# Designing a minibinder against ZapC

The site on the cell division protein ZapC from Ferrimonas poses a problem of mixed chemistry. The edge of a β-strand offers backbone hydrogen bonds, while nearby leucines, isoleucines and a valine lie among small polar and acidic residues. A binder has to cover the nonpolar surface without stranding polar groups away from water.

The structures here are computed, and every statement about binding comes from calculation rather than experiment.

Target sequence: MLLAPDQSWYWFYDEGNQRLALALGPELIFMSAFQGKQINPDCRYQQPFTSQHAKFYSDCVDSLAQQLECSDGVRIQTALNMVIARFFSIPMMPKSWYFDTSDTIVYARAGKTVSLQTQVERSQFAVIDSNEQSSLLMLLDQHCALTEHKSLQQFGLIKVMNDRIMPARQNRTMQIAAA

Starting minibinder, 77 residues: HKLSIKEIILIFLQFMLEDVRQQLKDKGLSKKDKKSLEKQEKQLEKLIEKAPTDPEYLREGAKMAQKYFGFLFKENQ

Backbone model:
Amino acid sequence: MLLAPDQSWYWFYDEGNQRLALALGPELIFMSAFQGKQINPDCRYQQPFTSQHAKFYSDCVDSLAQQLECSDGVRIQTALNMVIARFFSIPMMPKSWYFDTSDTIVYARAGKTVSLQTQVERSQFAVIDSNEQSSLLMLLDQHCALTEHKSLQQFGLIKVMNDRIMPARQNRTMQIAAA
Amino acid sequence: HKLSIKEIILIFLQFMLEDVRQQLKDKGLSKKDKKSLEKQEKQLEKLIEKAPTDPEYLREGAKMAQKYFGFLFKENQ
Repeated sequence: MLLAPDQSWYWFYDEGNQRLALALGPELIFMSAFQGKQINPDCRYQQPFTSQHAKFYSDCVDSLAQQLECSDGVRIQTALNMVIARFFSIPMMPKSWYFDTSDTIVYARAGKTVSLQTQVERSQFAVIDSNEQSSLLMLLDQHCALTEHKSLQQFGLIKVMNDRIMPARQNRTMQIAAA
Repeated sequence: HKLSIKEIILIFLQFMLEDVRQQLKDKGLSKKDKKSLEKQEKQLEKLIEKAPTDPEYLREGAKMAQKYFGFLFKENQ
């Protein structure tokens, strides 16, 4: 696996870019999609990259490889953002009203790709965490229009009741949004 | 065997090229977007060719990969 977890990895908040970052060694830093308002305030201080983070990262890389058509670079970037979503995101209320109810039962679990339908489009998400009632999802598409005036950007988080979750789209391709 | 930072940069440039070529297969592309992607493809091909032996192309490639994937590549001198 390219970029396999290492005991020297640690999280830090990059004040210059206002983003949570991961140090993967002295020469390599990952700048995540998450700004301070989206994550636990403790992330202002250096945090260890734990064995729990490493296991979730590896499981996500494997799951995404089975479910999406994308480069390994996209997979790694996505999986690292999923770790942040799982372990450092702030609690969210469900916002199910943006999405149609599903006529198909999907058993959501962490790492699975699923889709949601707004009045505008069907968008692909990764499951970050799920219980019997609701799931925390991360957007895989470059953009998701929630309404005419509200949208979710790639790697953005949303929580929904499980009756909104639809099977993954047939088009399994994933591409990184232009910065 | 541990990859050097140079090898990692080159691998990420190949990932970018793969992603650009996949986007070029989209029949719904506008003429403007297609021209932009073709320019990126040629730029990436040149970077991949020259970066192994030219430090300026390696630095340019690292910056491009950083913008796309969010990885900051630092050289320890």

Initially, the binder's first helix runs past target Leu2, Leu3 and the stretch from Ser71 to Gly73. The end of its third helix meets target Gly73, Val74 and Ile176, and a short strand pairs with target residues 27 to 31. Each mutant is made from the best design so far and compared with it.

## 1. Gln40Glu

Gln40Glu is predicted to diminish binding sharply, and it is dropped. Binder Gln40 sits in the second helix and has no lasting contact with ZapC, yet the mutant cannot be placed reliably on the target. The replacement adds a negative charge with little change in size, and the contacts do not explain its effect.

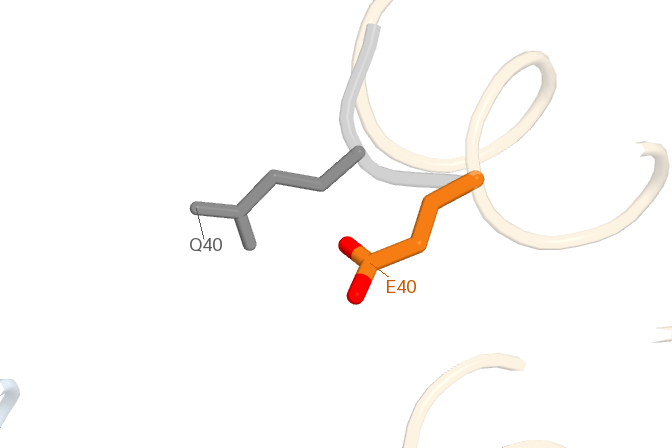
Gln40Glu, with no target residue near enough to draw; in the close-ups, old side chains are gray, new ones orange and target residues blue. In every panel, a dashed line is a polar contact in that particular model; some don't hold up in repeat predictions, and the text doesn't count them.

## 2. Ile5Met and Phe71Tyr

Together, Ile5Met and Phe71Tyr are predicted to diminish binding severely. Ile5, in the binder's first helix, lies against target Glu27 and Leu28. Phe71, on the binder's strand, occupies a hydrophobic pocket of target Leu3, Leu24, Leu28, Phe30, Ile76 and Leu80. The mutant has no dependable bound position and is discarded. Burying tyrosine's hydroxyl in that pocket could be costly, though the more flexible methionine may also be responsible.

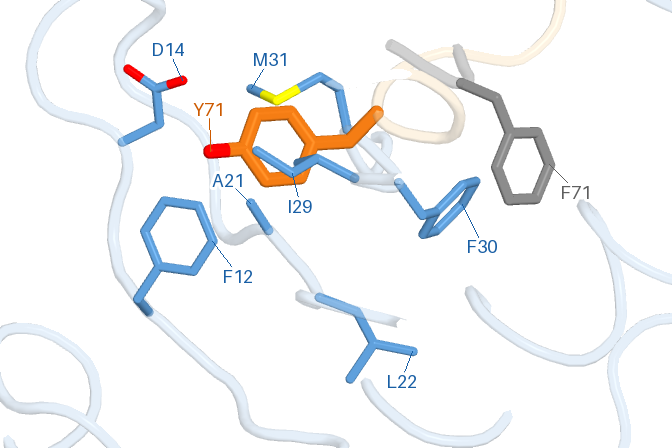
Phe71Tyr, with the mutant laid onto the earlier design's pose, near target Ala21, Leu22, Ile29, Phe30 and Met31.

## 3. Phe15Gln

A large predicted loss of binding follows Phe15Gln, which is not kept. From the first helix, the binder's phenyl ring covers target Leu2, Ser71, Asp72 and Gly73. With glutamine, the placement of the binder becomes uncertain. A flat ring can lie close to the backbone around a glycine, and in this design the amide apparently does not make up for losing it.

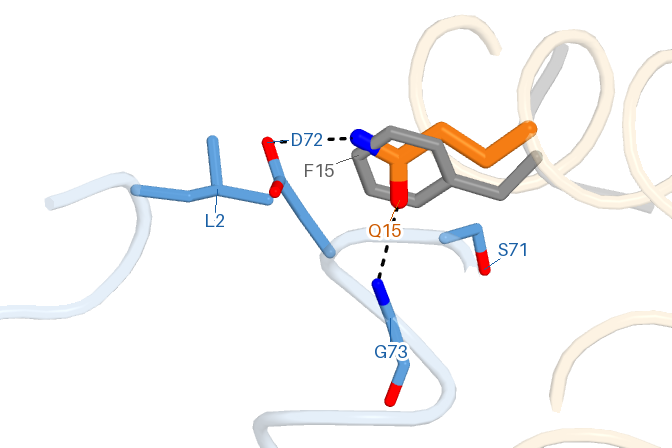
Phe15Gln beside target Leu2, Ser71, Asp72 and Gly73.

## 4. Phe69Leu

Phe69Leu is predicted to diminish binding greatly, so the starting design stands. At the end of the binder's third helix, Phe69 rests against target Gly73 and Val74. Leucine retains Gly73 but loses Val74, and neighboring binder Tyr68 comes away from target Ile176. Since both side chains are hydrophobic, the ring's reach and shape probably matter here.

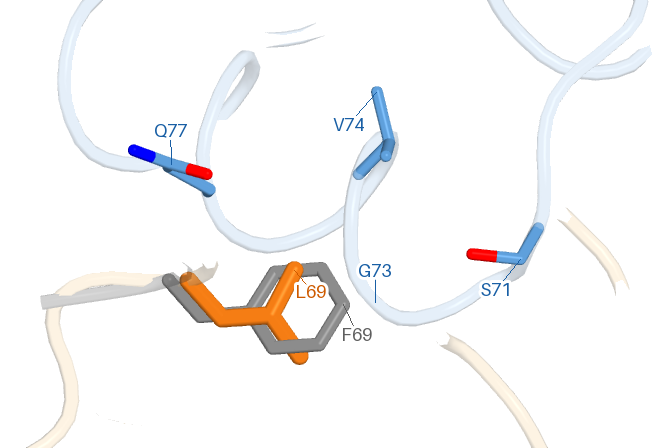
Phe69Leu with target Ser71, Gly73, Val74 and Gln77.

## 5. Asp19Glu, Lys67Leu and Asn76Val

The combination of Asp19Glu, Lys67Leu and Asn76Val is predicted to diminish binding steeply and is set aside. In the binder, first-helix Asp19 hydrogen-bonds to target Ser71, third-helix Lys67 grazes target Ala179, and Asn76 in the tail touches target Glu27. No convincing complex emerges for the mutant. Lengthening the acid could misalign its hydrogen bond, but the other replacements remove polar groups and could equally contribute.

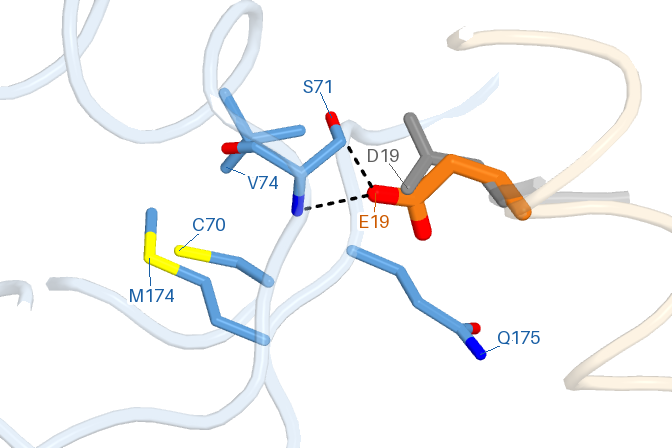
Asp19Glu near target Cys70, Ser71, Val74, Met174 and Gln175.

## 6. Gln23Arg

Gln23Arg is predicted to boost binding, and this mutant becomes the best design so far. Both the old and the new side chain reach from the binder's first helix to target Gln175, while binder Glu18 loosens its contact with target Ser71. Arginine's length and charge may suit this polar edge of the site, but no new hydrogen bond or salt bridge appears at this position to explain the gain.

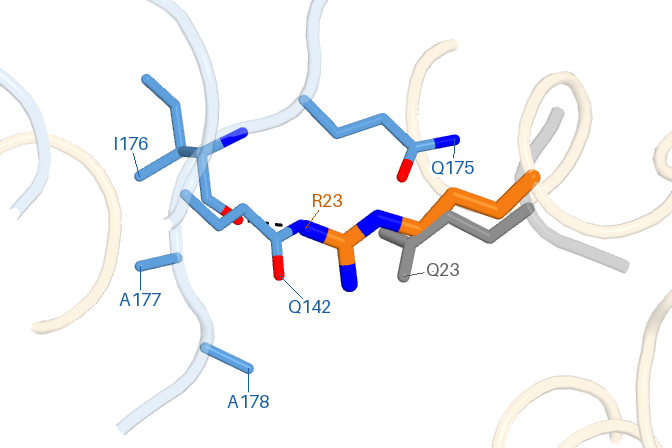
Gln23Arg alongside target Gln142, Gln175, Ile176, Ala177 and Ala178.

## 7. Ile11Lys

Predicted binding is essentially unchanged by Ile11Lys, and the mutant is not adopted. Lysine touches target Leu2 from the binder's first helix, as isoleucine does, although binder Asp19 loses a hydrogen bond to the backbone of target Ser71. Lysine's hydrocarbon stem can plausibly supply the nonpolar contact while its charged tip stays in water.

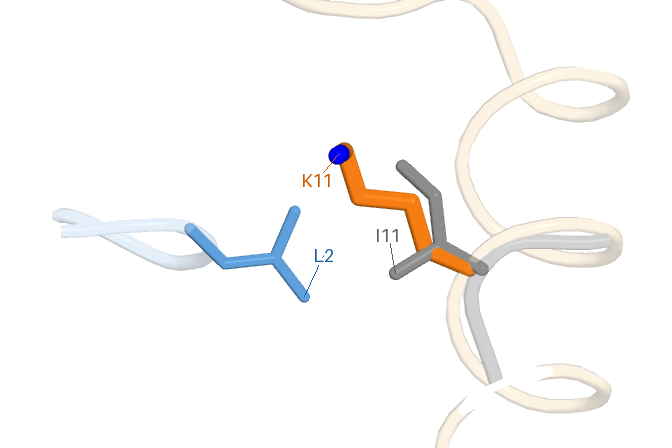
Ile11Lys next to target Leu2.

## 8. Glu18Arg and Tyr68Lys

Pairing Glu18Arg with Tyr68Lys is predicted to diminish binding heavily. Binder Glu18 only skims target Ser71, whereas binder Tyr68 leans on target Ile176. The mutant lacks a trustworthy docked structure and is dropped. Both replacements make the binder more positive, and one puts a charge beside a hydrophobic residue, but their effects cannot be separated.

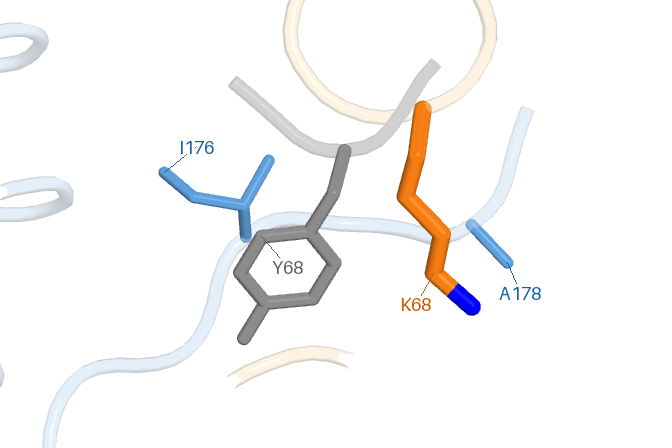
Tyr68Lys near target Ile176 and Ala178.

## 9. Phe15Tyr, Asp19Tyr and Tyr68Leu

With Phe15Tyr, Asp19Tyr and Tyr68Leu, predicted binding falls a long way, and none is carried forward. Beforehand, binder Phe15 covers target Leu2 and Ser71 to Gly73, Asp19 hydrogen-bonds to target Ser71, backbone included, and Tyr68 meets target Ile176. Afterwards, the binder's position is unresolved. Tyrosines a helical turn apart might crowd the surface around Ser71, although no single replacement can be blamed.

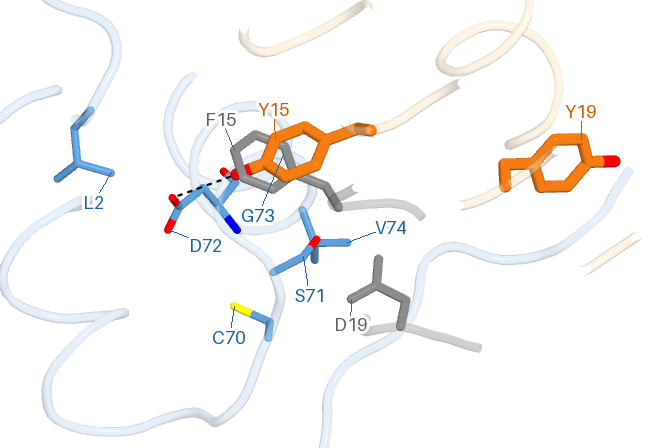
Phe15Tyr and Asp19Tyr with target Leu2 and the stretch from Cys70 to Val74.

## 10. Ile5Thr

On its own, Ile5Thr is predicted to diminish binding, so the binder keeps Ile5. Isoleucine contacts target Glu27 and Leu28. Threonine stays against Glu27 and adds a hydrogen bond to it, but loses Leu28. A hydrogen bond that competes with water seems to be a poor exchange for isoleucine's nonpolar fit.

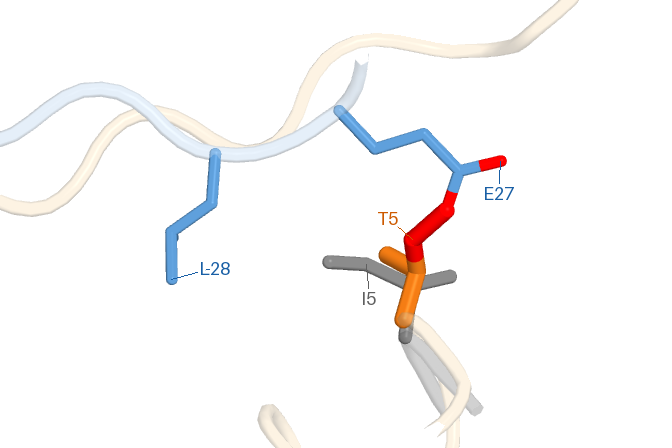
Ile5Thr beside target Glu27 and Leu28.

## 11. Phe12Ala and Gln22Glu

Phe12Ala with Gln22Glu is predicted to diminish binding drastically, and the pair is discarded. Both lie in the binder's first helix, where Phe12 touches target Leu2 and Gln22 touches target Thr173. The mutant finds no well-defined place on ZapC. Alanine removes a large hydrophobic surface, and the new glutamate may be repelled by nearby target Glu69; either could account for the loss.

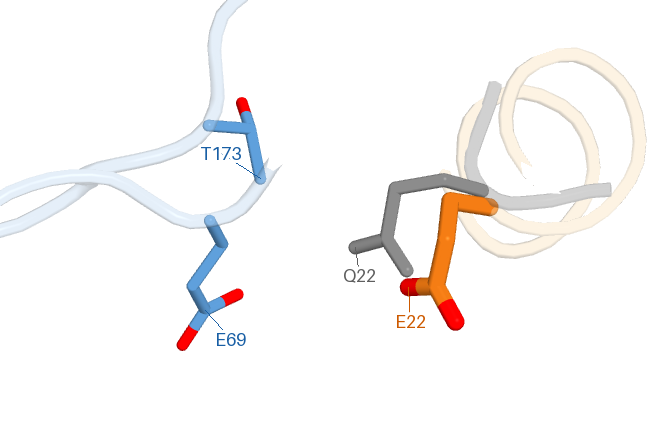
Gln22Glu, with the mutant laid onto the earlier design's pose, near target Glu69 and Thr173.

## 12. Phe12Leu and Glu18Ala

For Phe12Leu plus Glu18Ala, the prediction is much diminished binding, and neither is retained. Binder position 12 loses target Leu2, and position 18 loses its faint contact with target Ser71. The whole binder shifts: its Ile11 leaves target Leu2, Phe15 leaves Gly73, and Asp19 gives up its bond to the Ser71 backbone, while binder Lys74 picks up target Pro26. The Phe12 ring may help seat the helix, though it is not replaced alone here.

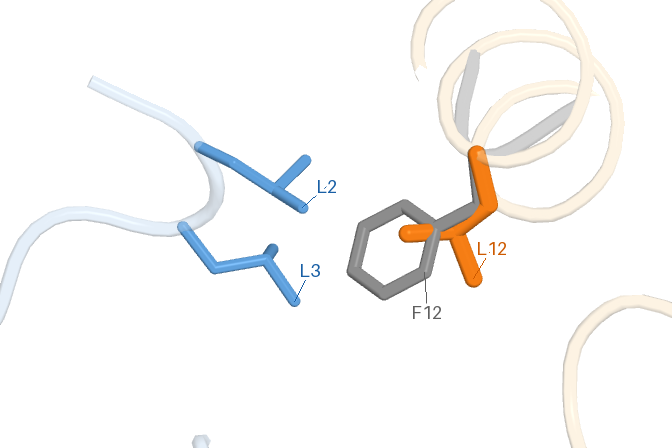
Phe12Leu, with the old binder laid onto the new pose, near target Leu2 and Leu3.

## 13. Ile8Leu and Leu72Thr

Ile8Leu and Leu72Thr together are predicted to boost binding, and both join the best design so far. Position 8, in the binder's first helix, has no persistent target contact before or after. On the binder's strand, Thr72 preserves the backbone hydrogen bond to target Ile29 but gives up leucine's nonpolar contacts with Ile29 and Met31. The contacts do not explain the improvement. One possibility is local stability, since leucine generally favors helices and threonine favors strands.

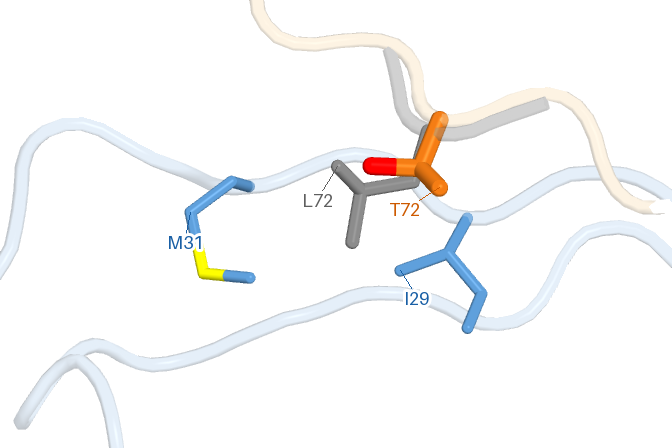
Leu72Thr opposite target Ile29 and Met31.

## 14. Ile11Lys, Tyr68Ala and Phe71Ile

A predicted boost in binding comes from Ile11Lys, Tyr68Ala and Phe71Ile, and all are carried forward. Binder Lys11 maintains the contact with target Leu2. Ala68 gives up tyrosine's contact with target Ile176, and its backbone hydrogen-bonds to target Gln77, as the backbone of binder Phe69 does before the change. Ile71 fills less of the hydrophobic pocket than phenylalanine, only brushing target Leu3, Leu28, Ile29 and Phe30.

Meanwhile, binder Leu8 gains target Leu28, and binder Phe12 gains Leu2 and Gly73. The smaller side chains may let the first helix settle closer. Ile11Lys alone is neutral in an earlier design, which points toward the other replacements without distinguishing between them.

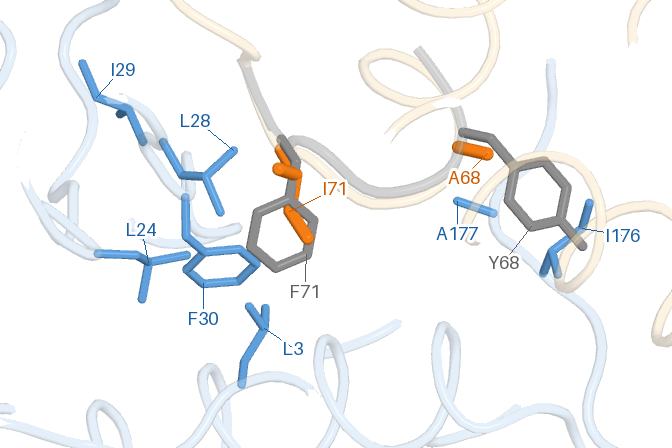
Phe71Ile and Tyr68Ala with target Leu3, Leu24, Leu28, Ile29, Phe30, Ile176 and Ala177.

## 15. Glu56Ala

Glu56Ala leaves predicted binding about where it is, and it is not taken up. Neither side chain at this position in the binder's third helix makes a sustained contact with ZapC, which fits the outcome. Elsewhere, binder Glu75 comes close to the like charge of target Glu27, with no evident net cost.

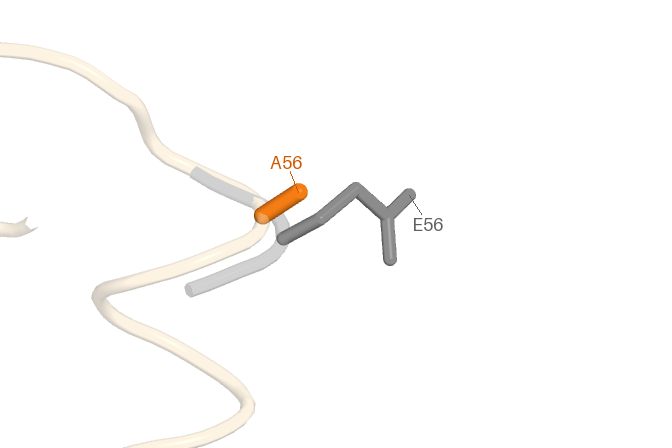
Glu56Ala, with no target residue close enough to be shown.

## 16. Phe15Glu, Met16Ile and Phe73Leu

Taken together, Phe15Glu, Met16Ile and Phe73Leu make little difference to predicted binding, and the best design so far stays as it is. Binder Glu15 loses the ring's contact with target Leu2 but hydrogen-bonds to Ser71 and to the backbone of Asp72 and Gly73, despite the nearby negative charge of Asp72. Binder Ile16 grazes target Ile176, as methionine does. On the binder's strand, Leu73 only lightly meets target Glu27 and Leu28, whereas phenylalanine sits firmly against Leu28.

The first helix also trades partners: binder Leu3 and Leu8 gain target Leu2 as Phe12 loses it, Ile5 replaces Leu8 against target Leu28, and Asp19 loses its bond to the Ser71 backbone. A carboxylate can accept hydrogen bonds from the exposed backbone at the start of a target helix, which may offset losing the ring. Glutamine fares much worse at this position, but in a different background.

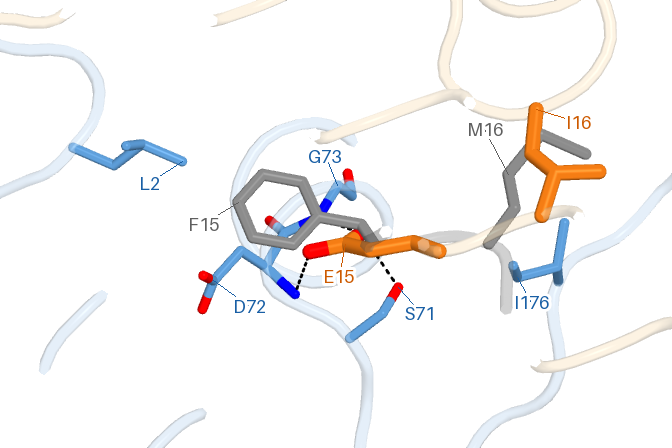
Phe15Glu and Met16Ile near target Leu2, Ser71, Asp72, Gly73 and Ile176.

## The resulting design

The best design overall is mutant 14, which carries Ile8Leu, Ile11Lys, Gln23Arg, Tyr68Ala, Phe71Ile and Leu72Thr. Its interface is modelled with confidence, and it is predicted to bind far better than the starting design.

Final sequence: HKLSIKELILKFLQFMLEDVRQRLKDKGLSKKDKKSLEKQEKQLEKLIEKAPTDPEYLREGAKMAQKAFGITFKENQ

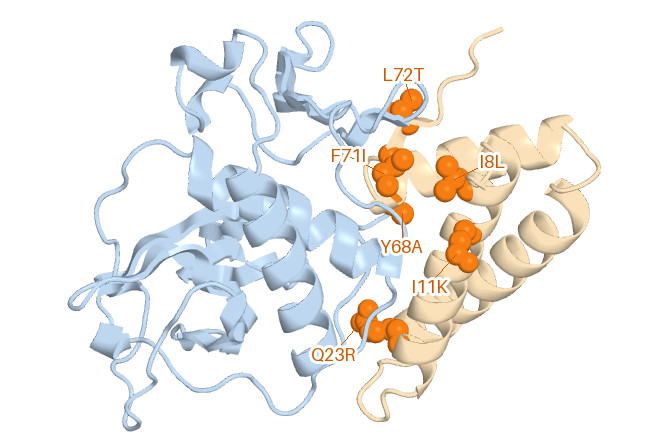
The final complex, with the target pale blue, the binder pale orange and side chains that differ from the start shown as orange spheres.

## What ZapC wants from a binder

The predictions favor a short binder strand whose backbone pairs with the target's: Gly70 with target Met31, Thr72 with Ile29, and Lys74 with Glu27. Binder position 72 needs no large hydrophobic side chain. Position 71 faces a nonpolar pocket, where isoleucine serves in the best design and a polar tip is suspect.

Next to the strand, the predictions favor the ring of binder Phe69 over target Gly73 and Val74, with room for a small residue at binder position 68. Along the first helix, they favor isoleucine at 5 and phenylalanine at 12 and 15, against the surface formed by target Leu2, Glu27, Leu28 and Gly73. Glutamate can stand in at 15 in one combination, where it bonds to the target backbone. Binder Asp19 supplies hydrogen bonds to target Ser71, arginine is preferred to glutamine at 23, and position 11 tolerates lysine.

The clearest replacements to avoid, each predicted to diminish binding by itself, are Phe69Leu, Phe15Gln, Ile5Thr and, for reasons the contacts do not reveal, Gln40Glu. Shrinking Phe12 or enlarging Asp19 also looks risky, although that evidence comes only from combined replacements.